How do you grip a surface made largely of arginine, lysine, serine and proline? Its positive charges invite salt bridges, but water competes for every polar group, and the nonpolar footholds are small. That was the problem posed by a patch of strands and loops on the bacterial UPF0235 protein HT051_01075, approached here with an 89-residue helical minibinder.

Target: MLAVRLTPKSSRDGVDGAELHGEETYLKARVRALPSEGAANKALEKLIAKWLRVPGSSVSVAQGGKSRLKQVKIDGDPEELASKIEALLAS

Starting binder: SNEVDDDLLSPREHELLDKATEIMADGWEAGLLRIEGASPAEKERIFNETVADMNRIVAEYPIARDNSNAYLAEFRVQIDKAKAAQAAQ

Co-folded model of the target and the binder:
């Protein structure tokens, strides 16, 4: 699971990096989509799939529905995904 | 696919809009958490407080007026949906 804090109705789609919120670390992301649950969640799934270069069907919002704090499930090899994420965040 | 969506904003204007939008999103989420379990009258009070908060943000960040309207429209949808569910029991 990947923890993401999402800001809908932003001027662009993008991953801003990782941030500490309280005692948890999460990915900070923004999408142009309206704050409605369906639109925001679908836009986030597409954004993460593009960011990691994985199929869209492998990415789903598993928890967090209407919340800005989402748990995103990504199908695939956990070690490969962790390496990709670390590389993207370091750049 | 992608529509033209404020492409004419400068980099600085994009930063201001996105900063204001993040503040709005925080307030909007806090307001939605408060409406769970609230009476219909309390839901309306929470909505009015959220409107006031959004207006304060727009006063500081006028570029964010359209985003304020979008967040408030969705808040109204959620409140009306919750009230309708209560009334249908």
């Amino acid at each position: 699971m990947l923890a993401v804090r999402l800001t809908p109705k932003s001027s662009r789609d993008g991953v801003d990096g990782a941030e500490l919120h309280g005692e948890e670390t999460y990915l900070k992301a923004r999408v142009r989509a309206l704050p409605s649950e369906g639109a925001a969640n679908k836009a986030l799934e597409k954004l993460i799939a593009k960011w990691l270069r994985v199929p869209g069907s492998s990415v789903s919002v598993a928890q967090g529905g209407k919340s800005r704090l989402k748990q995103v499930k990504i199908d695939g090899d956990p070690e490969e995904l962790a390496s990709k994420i670390e590389a993207l965040l370091a750049s | 696919s992608n529509e033209v969506d404020d492409d004419l904003l400068s980099p600085r204007e994009h930063e201001l809009l996105d900063k204001a939008t993040e503040i709005m999103a925080d307030g909007w989420e806090a307001g939605l958490l408060r409406i769970e379990g609230a009476s219909p009258a309390e839901k309306e009070r929470i909505f009015n407080e959220t409107v006031a908060d959004m207006n304060r943000i727009v006063a500081e960040y006028p570029i964010a007026r359209d985003n304020s309207n979008a967040y408030l429209a969705e808040f109204r949808v959620q409140i009306d949906k919750a009230k309708a569910a209560q009334a249908a029991q």

All structures and binding changes here were computed, and none was checked by experiment. Each variant added mutations to the best design so far and was compared with it.

D6Q+D18Y+E74Y was flagged as probably looser than the starting binder. No reliable complex emerged, so only the old contacts offer clues. In helix 1, D18 had hydrogen-bonded to target S11 and paired with R30, a salt bridge tyrosine cannot make. E74 had rested against target P35 and S36, while D6 only grazed S11.

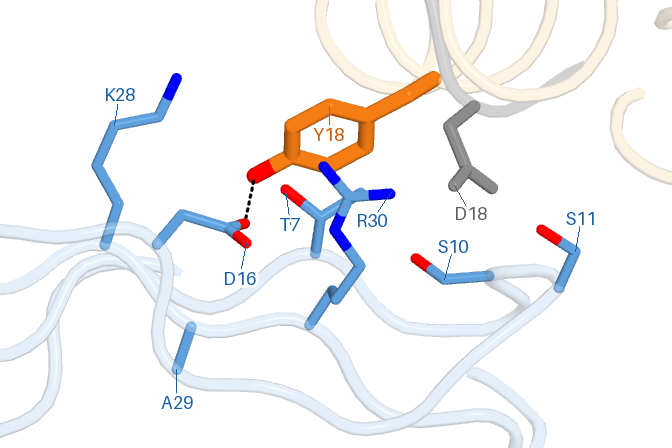
D18Y near target S11 and R30, with the old side chain gray, the new one orange and target residues blue. Dashes in these pictures mark polar contacts in a single prediction; only those that persist from model to model count as bonds in the text.

E29Y seemed, in the prediction, to favor binding, and it was kept. This helix 1 glutamate had formed a salt bridge with target R5 and hydrogen bonds with S67 and the R68 backbone. Tyrosine instead lay against P8, K66, S67 and R68. Proline rings and the carbon stems of lysine and arginine suit an aromatic face, which probably repaid the lost polar bonds.

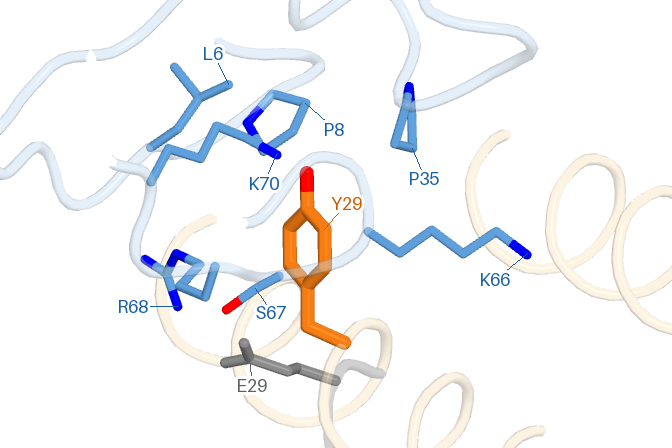
E29Y among target P8, K66, S67 and R68.

E74D+V77S was a predicted loss for binding. The shorter aspartate in helix 3 still reached target P35 but lost S36. Neither residue at 77 steadily touched the target, though serine may have weakened the helix.

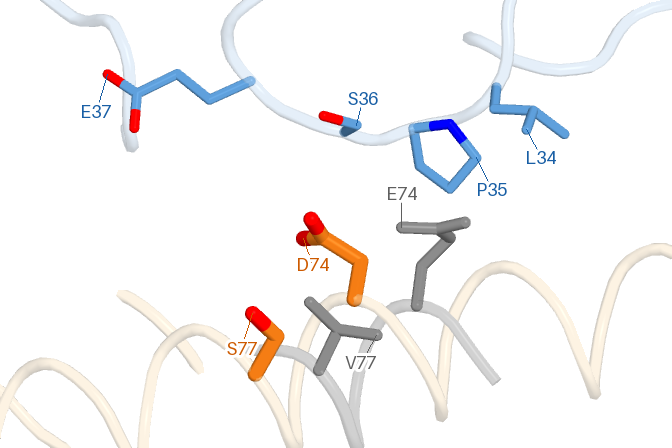
E74D+V77S beside target P35 and S36.

Against the target, the E3D+Y29M+E74L form was predicted to perform far worse than the best design so far. It could not be placed reliably. E3 had made no lasting contact, so the likelier culprits were the loss of Y29's ring and of E74 beside target P35 and S36.

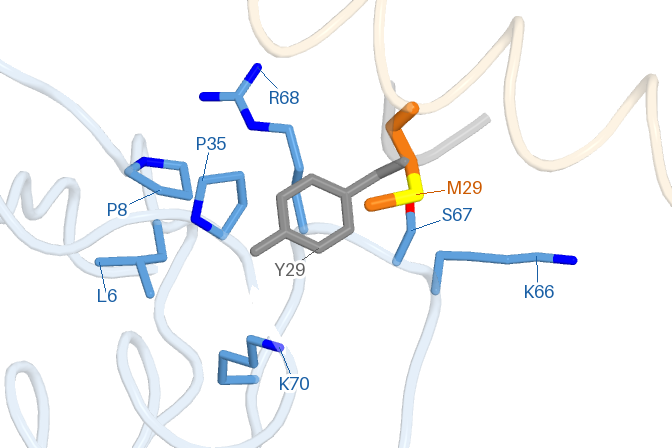
Y29M near target P8, K66, S67 and R68.

Following E22K+A25S+E36K, the target was expected to be bound much more weakly. The complex was uncertain, but lysine at 22 would face target K28 and R30, the glutamate's former salt-bridge partners. Serine also added polarity where A25 had nestled against target T7 and R68. Binder E36 had no steady partner.

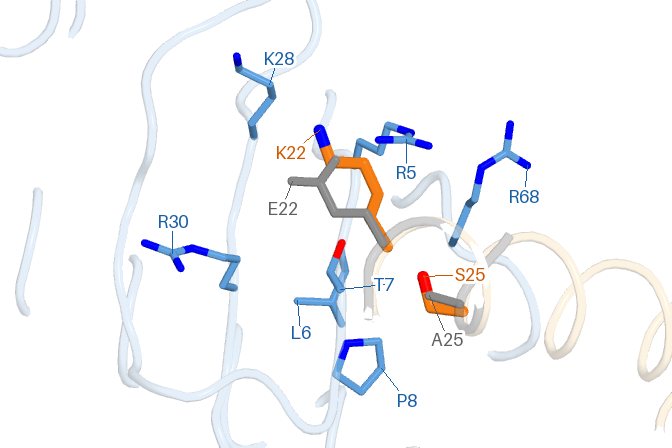
E22K+A25S near target T7, K28, R30 and R68.

G37N was flagged as probably indistinguishable from the best design so far, and was left behind. Neither residue in this binder loop engaged the target steadily.

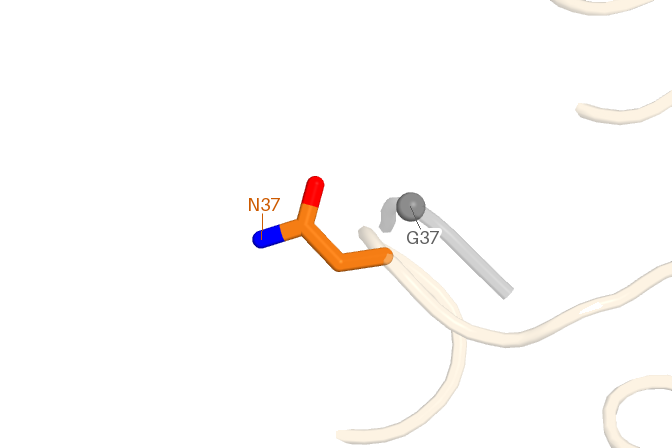
G37N, with no target residue close enough to draw.

E22D+W28F appeared to help predicted binding, and both mutations were carried forward. E22 had paired with target K28 and R30 but sat near the negative D16. Aspartate escaped that neighbor and paired with R5 and R68 instead, while phenylalanine preserved tryptophan's contact with target P35. The new charge pairing is a plausible cause, although neither mutation was tried alone.

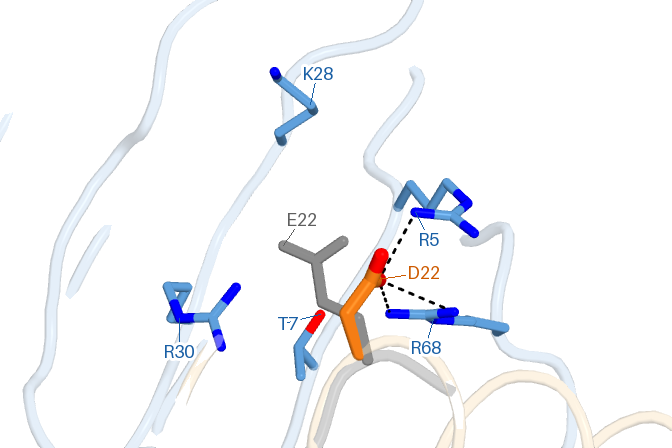
E22D among target R5, K28, R30 and R68.

S1D+N2Q+N67L was a large computed loss, with no dependable binding geometry. The first two binder positions had made no lasting contact. N67 in helix 3, however, had hydrogen-bonded to both the backbone and side chain of target K9, which a leucine side chain cannot do.

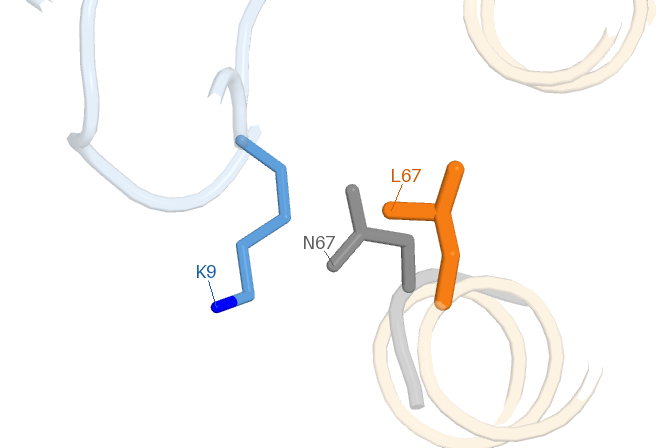
N67L beside target K9.

The D6V form performed on a par with the best design so far in the predictions, and was not kept. Valine gave this binder loop a contact with target S11, and neighboring D7 paired with target R32. Binder D18 lost its salt bridge to target R12, perhaps offsetting those gains.

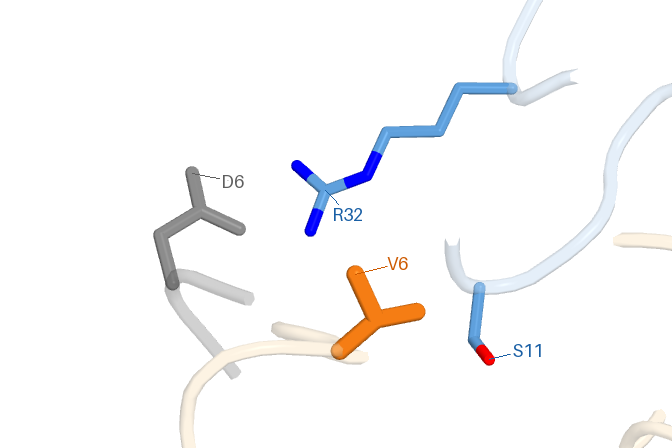
D6V near target S11 and R32, with the old binder laid onto the new pose.

After D26S+F28H+E74Q, binding was expected to be far weaker, and the model found no convincing arrangement. Serine removed the charge that had linked D26 to target R5 and R68. Histidine offered target P35 a more polar ring, and glutamine neutralized position 74. Any of these could have contributed.

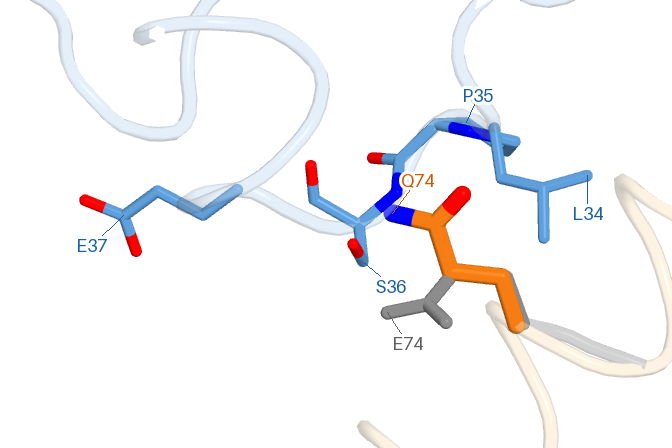
E74Q near target P35 and S36, with the variant laid onto the earlier design's pose.

D22R+A25E+A70S was flagged as probably much looser. Its placement was unresolved, but arginine at 22 would confront target R5 and R68, echoing the earlier lysine. The variant also replaced two small nonpolar contacts: A25 against target T7 and R68, and A70 against target K9.

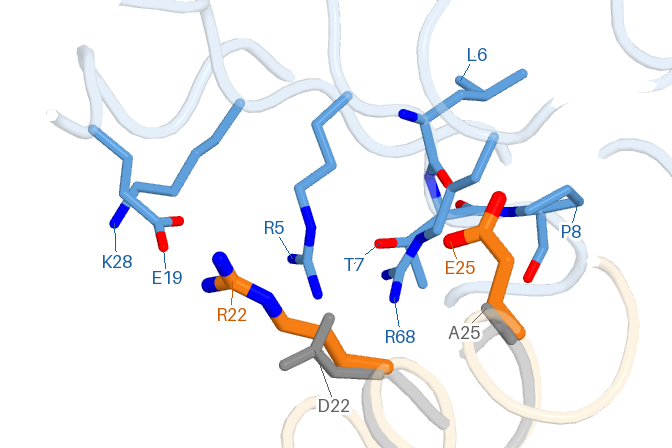
D22R+A25E near target R5, T7 and R68, with the variant laid onto the earlier design's pose.

S1Q+Y71L+E74N looked strongly unfavorable to modelled binding. In helix 3, Y71 had touched target P8, K9 and P35 and hydrogen-bonded to the P8 backbone. Leucine lost P8 altogether, and binder N67 lost its grip on the K9 side chain. A new hydrogen bond from N74 to target S36 apparently could not compensate. Position 1 stayed off the interface.

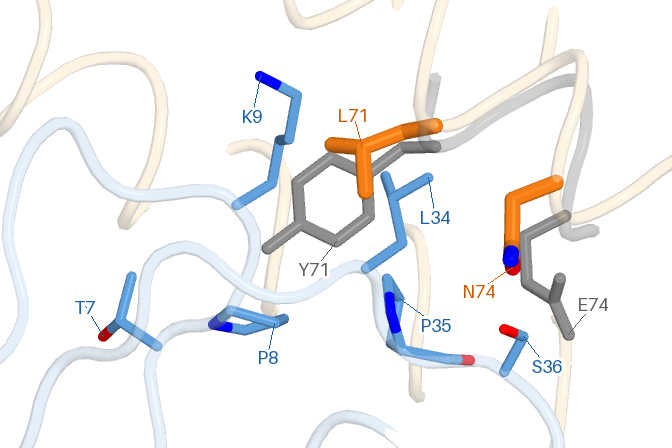
Y71L+E74N among target P8, K9, P35 and S36.

L17I+D22E+A25V was a heavy predicted loss. Glutamate kept the salt bridges to target R5 and R68 and added R30, valine traded T7 for P8, and isoleucine lost a faint contact with S11. These contacts do not readily explain the drop, though binder D18 and T21 both lost interactions, suggesting that bulkier side chains had unsettled helix 1.

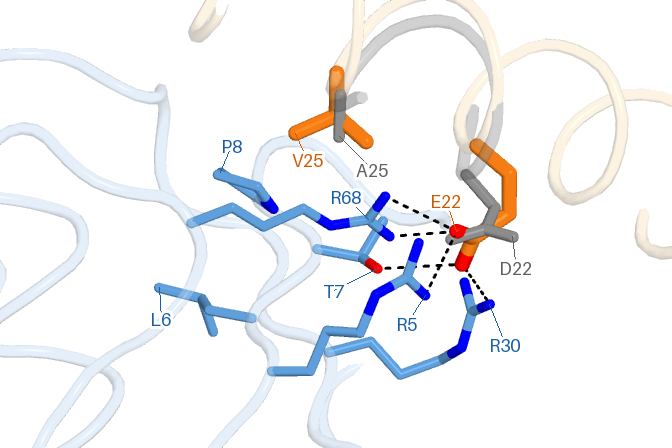
D22E+A25V near target R5, T7, P8, R30 and R68.

The D22E+Y29E+L32M form was computed to perform far worse than the best design so far. It undid two accepted mutations: E22 returned to the vicinity of target D16, and E29 gave up the ring's contacts with target P8 and K66. Methionine settled against K66, which leucine had only brushed, but that apparently fell short.

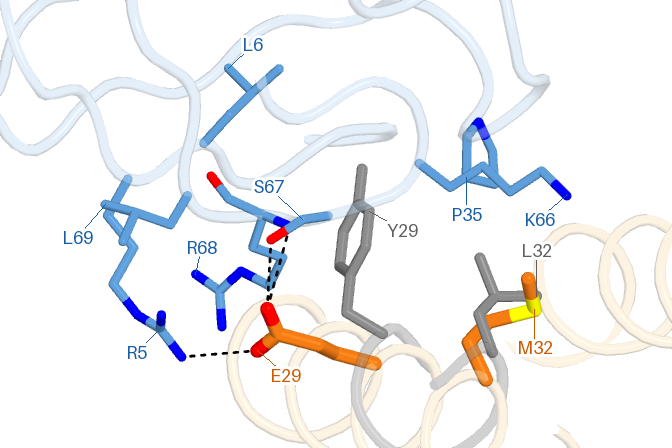
Y29E+L32M near target K66, S67 and R68.

Following D18N+D26P+Y29I, the target was expected to be held far more loosely, and no trustworthy complex formed. The variant removed the charges that paired with target R12, R30, R5 and R68, along with the ring at 29. Proline may also have distorted helix 1.

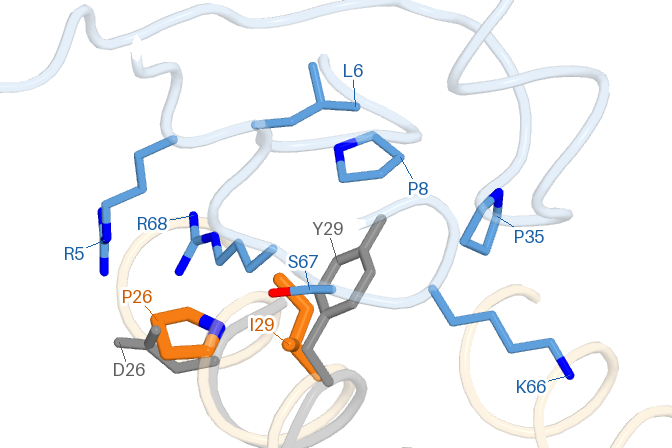
Y29I+D26P near target R5, P8 and R68, with the variant laid onto the earlier design's pose.

D6V+H14R+L32M was flagged as probably tighter, and all three mutations were adopted. Valine again met target S11, and binder D7 paired with target R32. Arginine replaced histidine's hydrogen bond to S11 with a packing contact, despite sitting near the positive R32, while methionine had no steady partner. D6V alone had been neutral, so the other mutations or the combination presumably mattered, but the contacts do not show why.

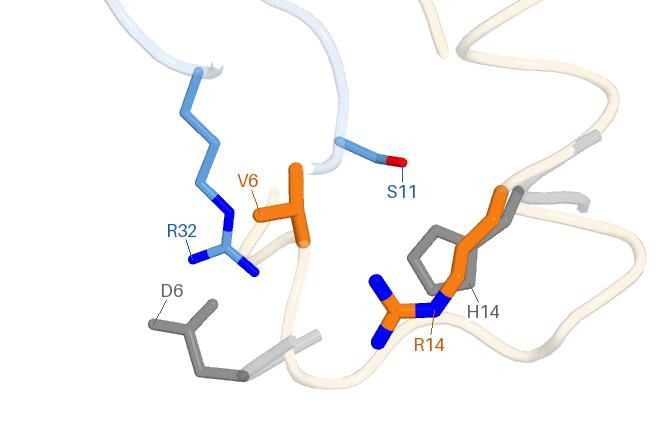
H14R+D6V beside target S11 and R32.

D18E+Y29W+E74Q seemed highly unfavorable to predicted binding. Tryptophan covered much the same target patch as tyrosine, and glutamine still touched P35 and S36. The clearest damage was at 18, where the longer glutamate lost the salt bridge to target R30 and the hydrogen bond to the S11 backbone. That suggests reach mattered as well as charge.

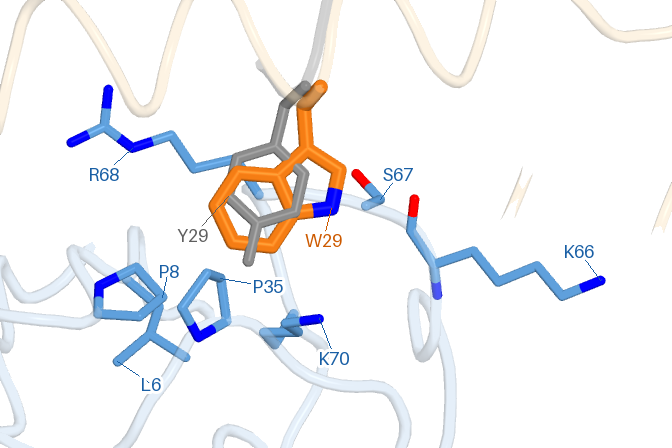
Y29W among target P8, K66, S67 and R68.

The best design overall carried D6V+H14R+E22D+W28F+Y29 in place of E29, together with L32M. It had a confidently modelled interface and was predicted to bind far better than the start.

Final binder: SNEVDVDLLSPRERELLDKATDIMADGFYAGMLRIEGASPAEKERIFNETVADMNRIVAEYPIARDNSNAYLAEFRVQIDKAKAAQAAQ

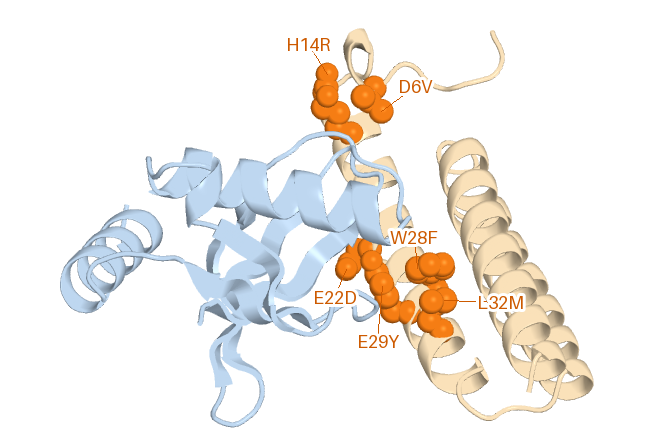
The final complex, with the target pale blue, the binder pale orange and side chains that differ from the start as orange spheres.

For this target, the predictions favor short acidic side chains along helix 1: D18 for target S11 and R30, and D22 and D26 for target R5 and R68. They also favor aromatic rings beside the prolines, with F28 on target P35, Y71 spanning P8 and P35, and Y29 covering P8 and K66 through R68. Y29 was the only gain isolated by a single mutation.

Around that core, the favored design kept small alanines at 25 and 70, a hydrogen-bonding N67 for target K9, and E74 against target P35 and S36, with V6 and R14 flanking target S11. The predictions argue against positive charge at 22, longer or neutral side chains at 18, proline within helix 1, and nonaromatic residues at 29 or 71. Most of those warnings come from combined mutations, so the blame on any one position remains an inference.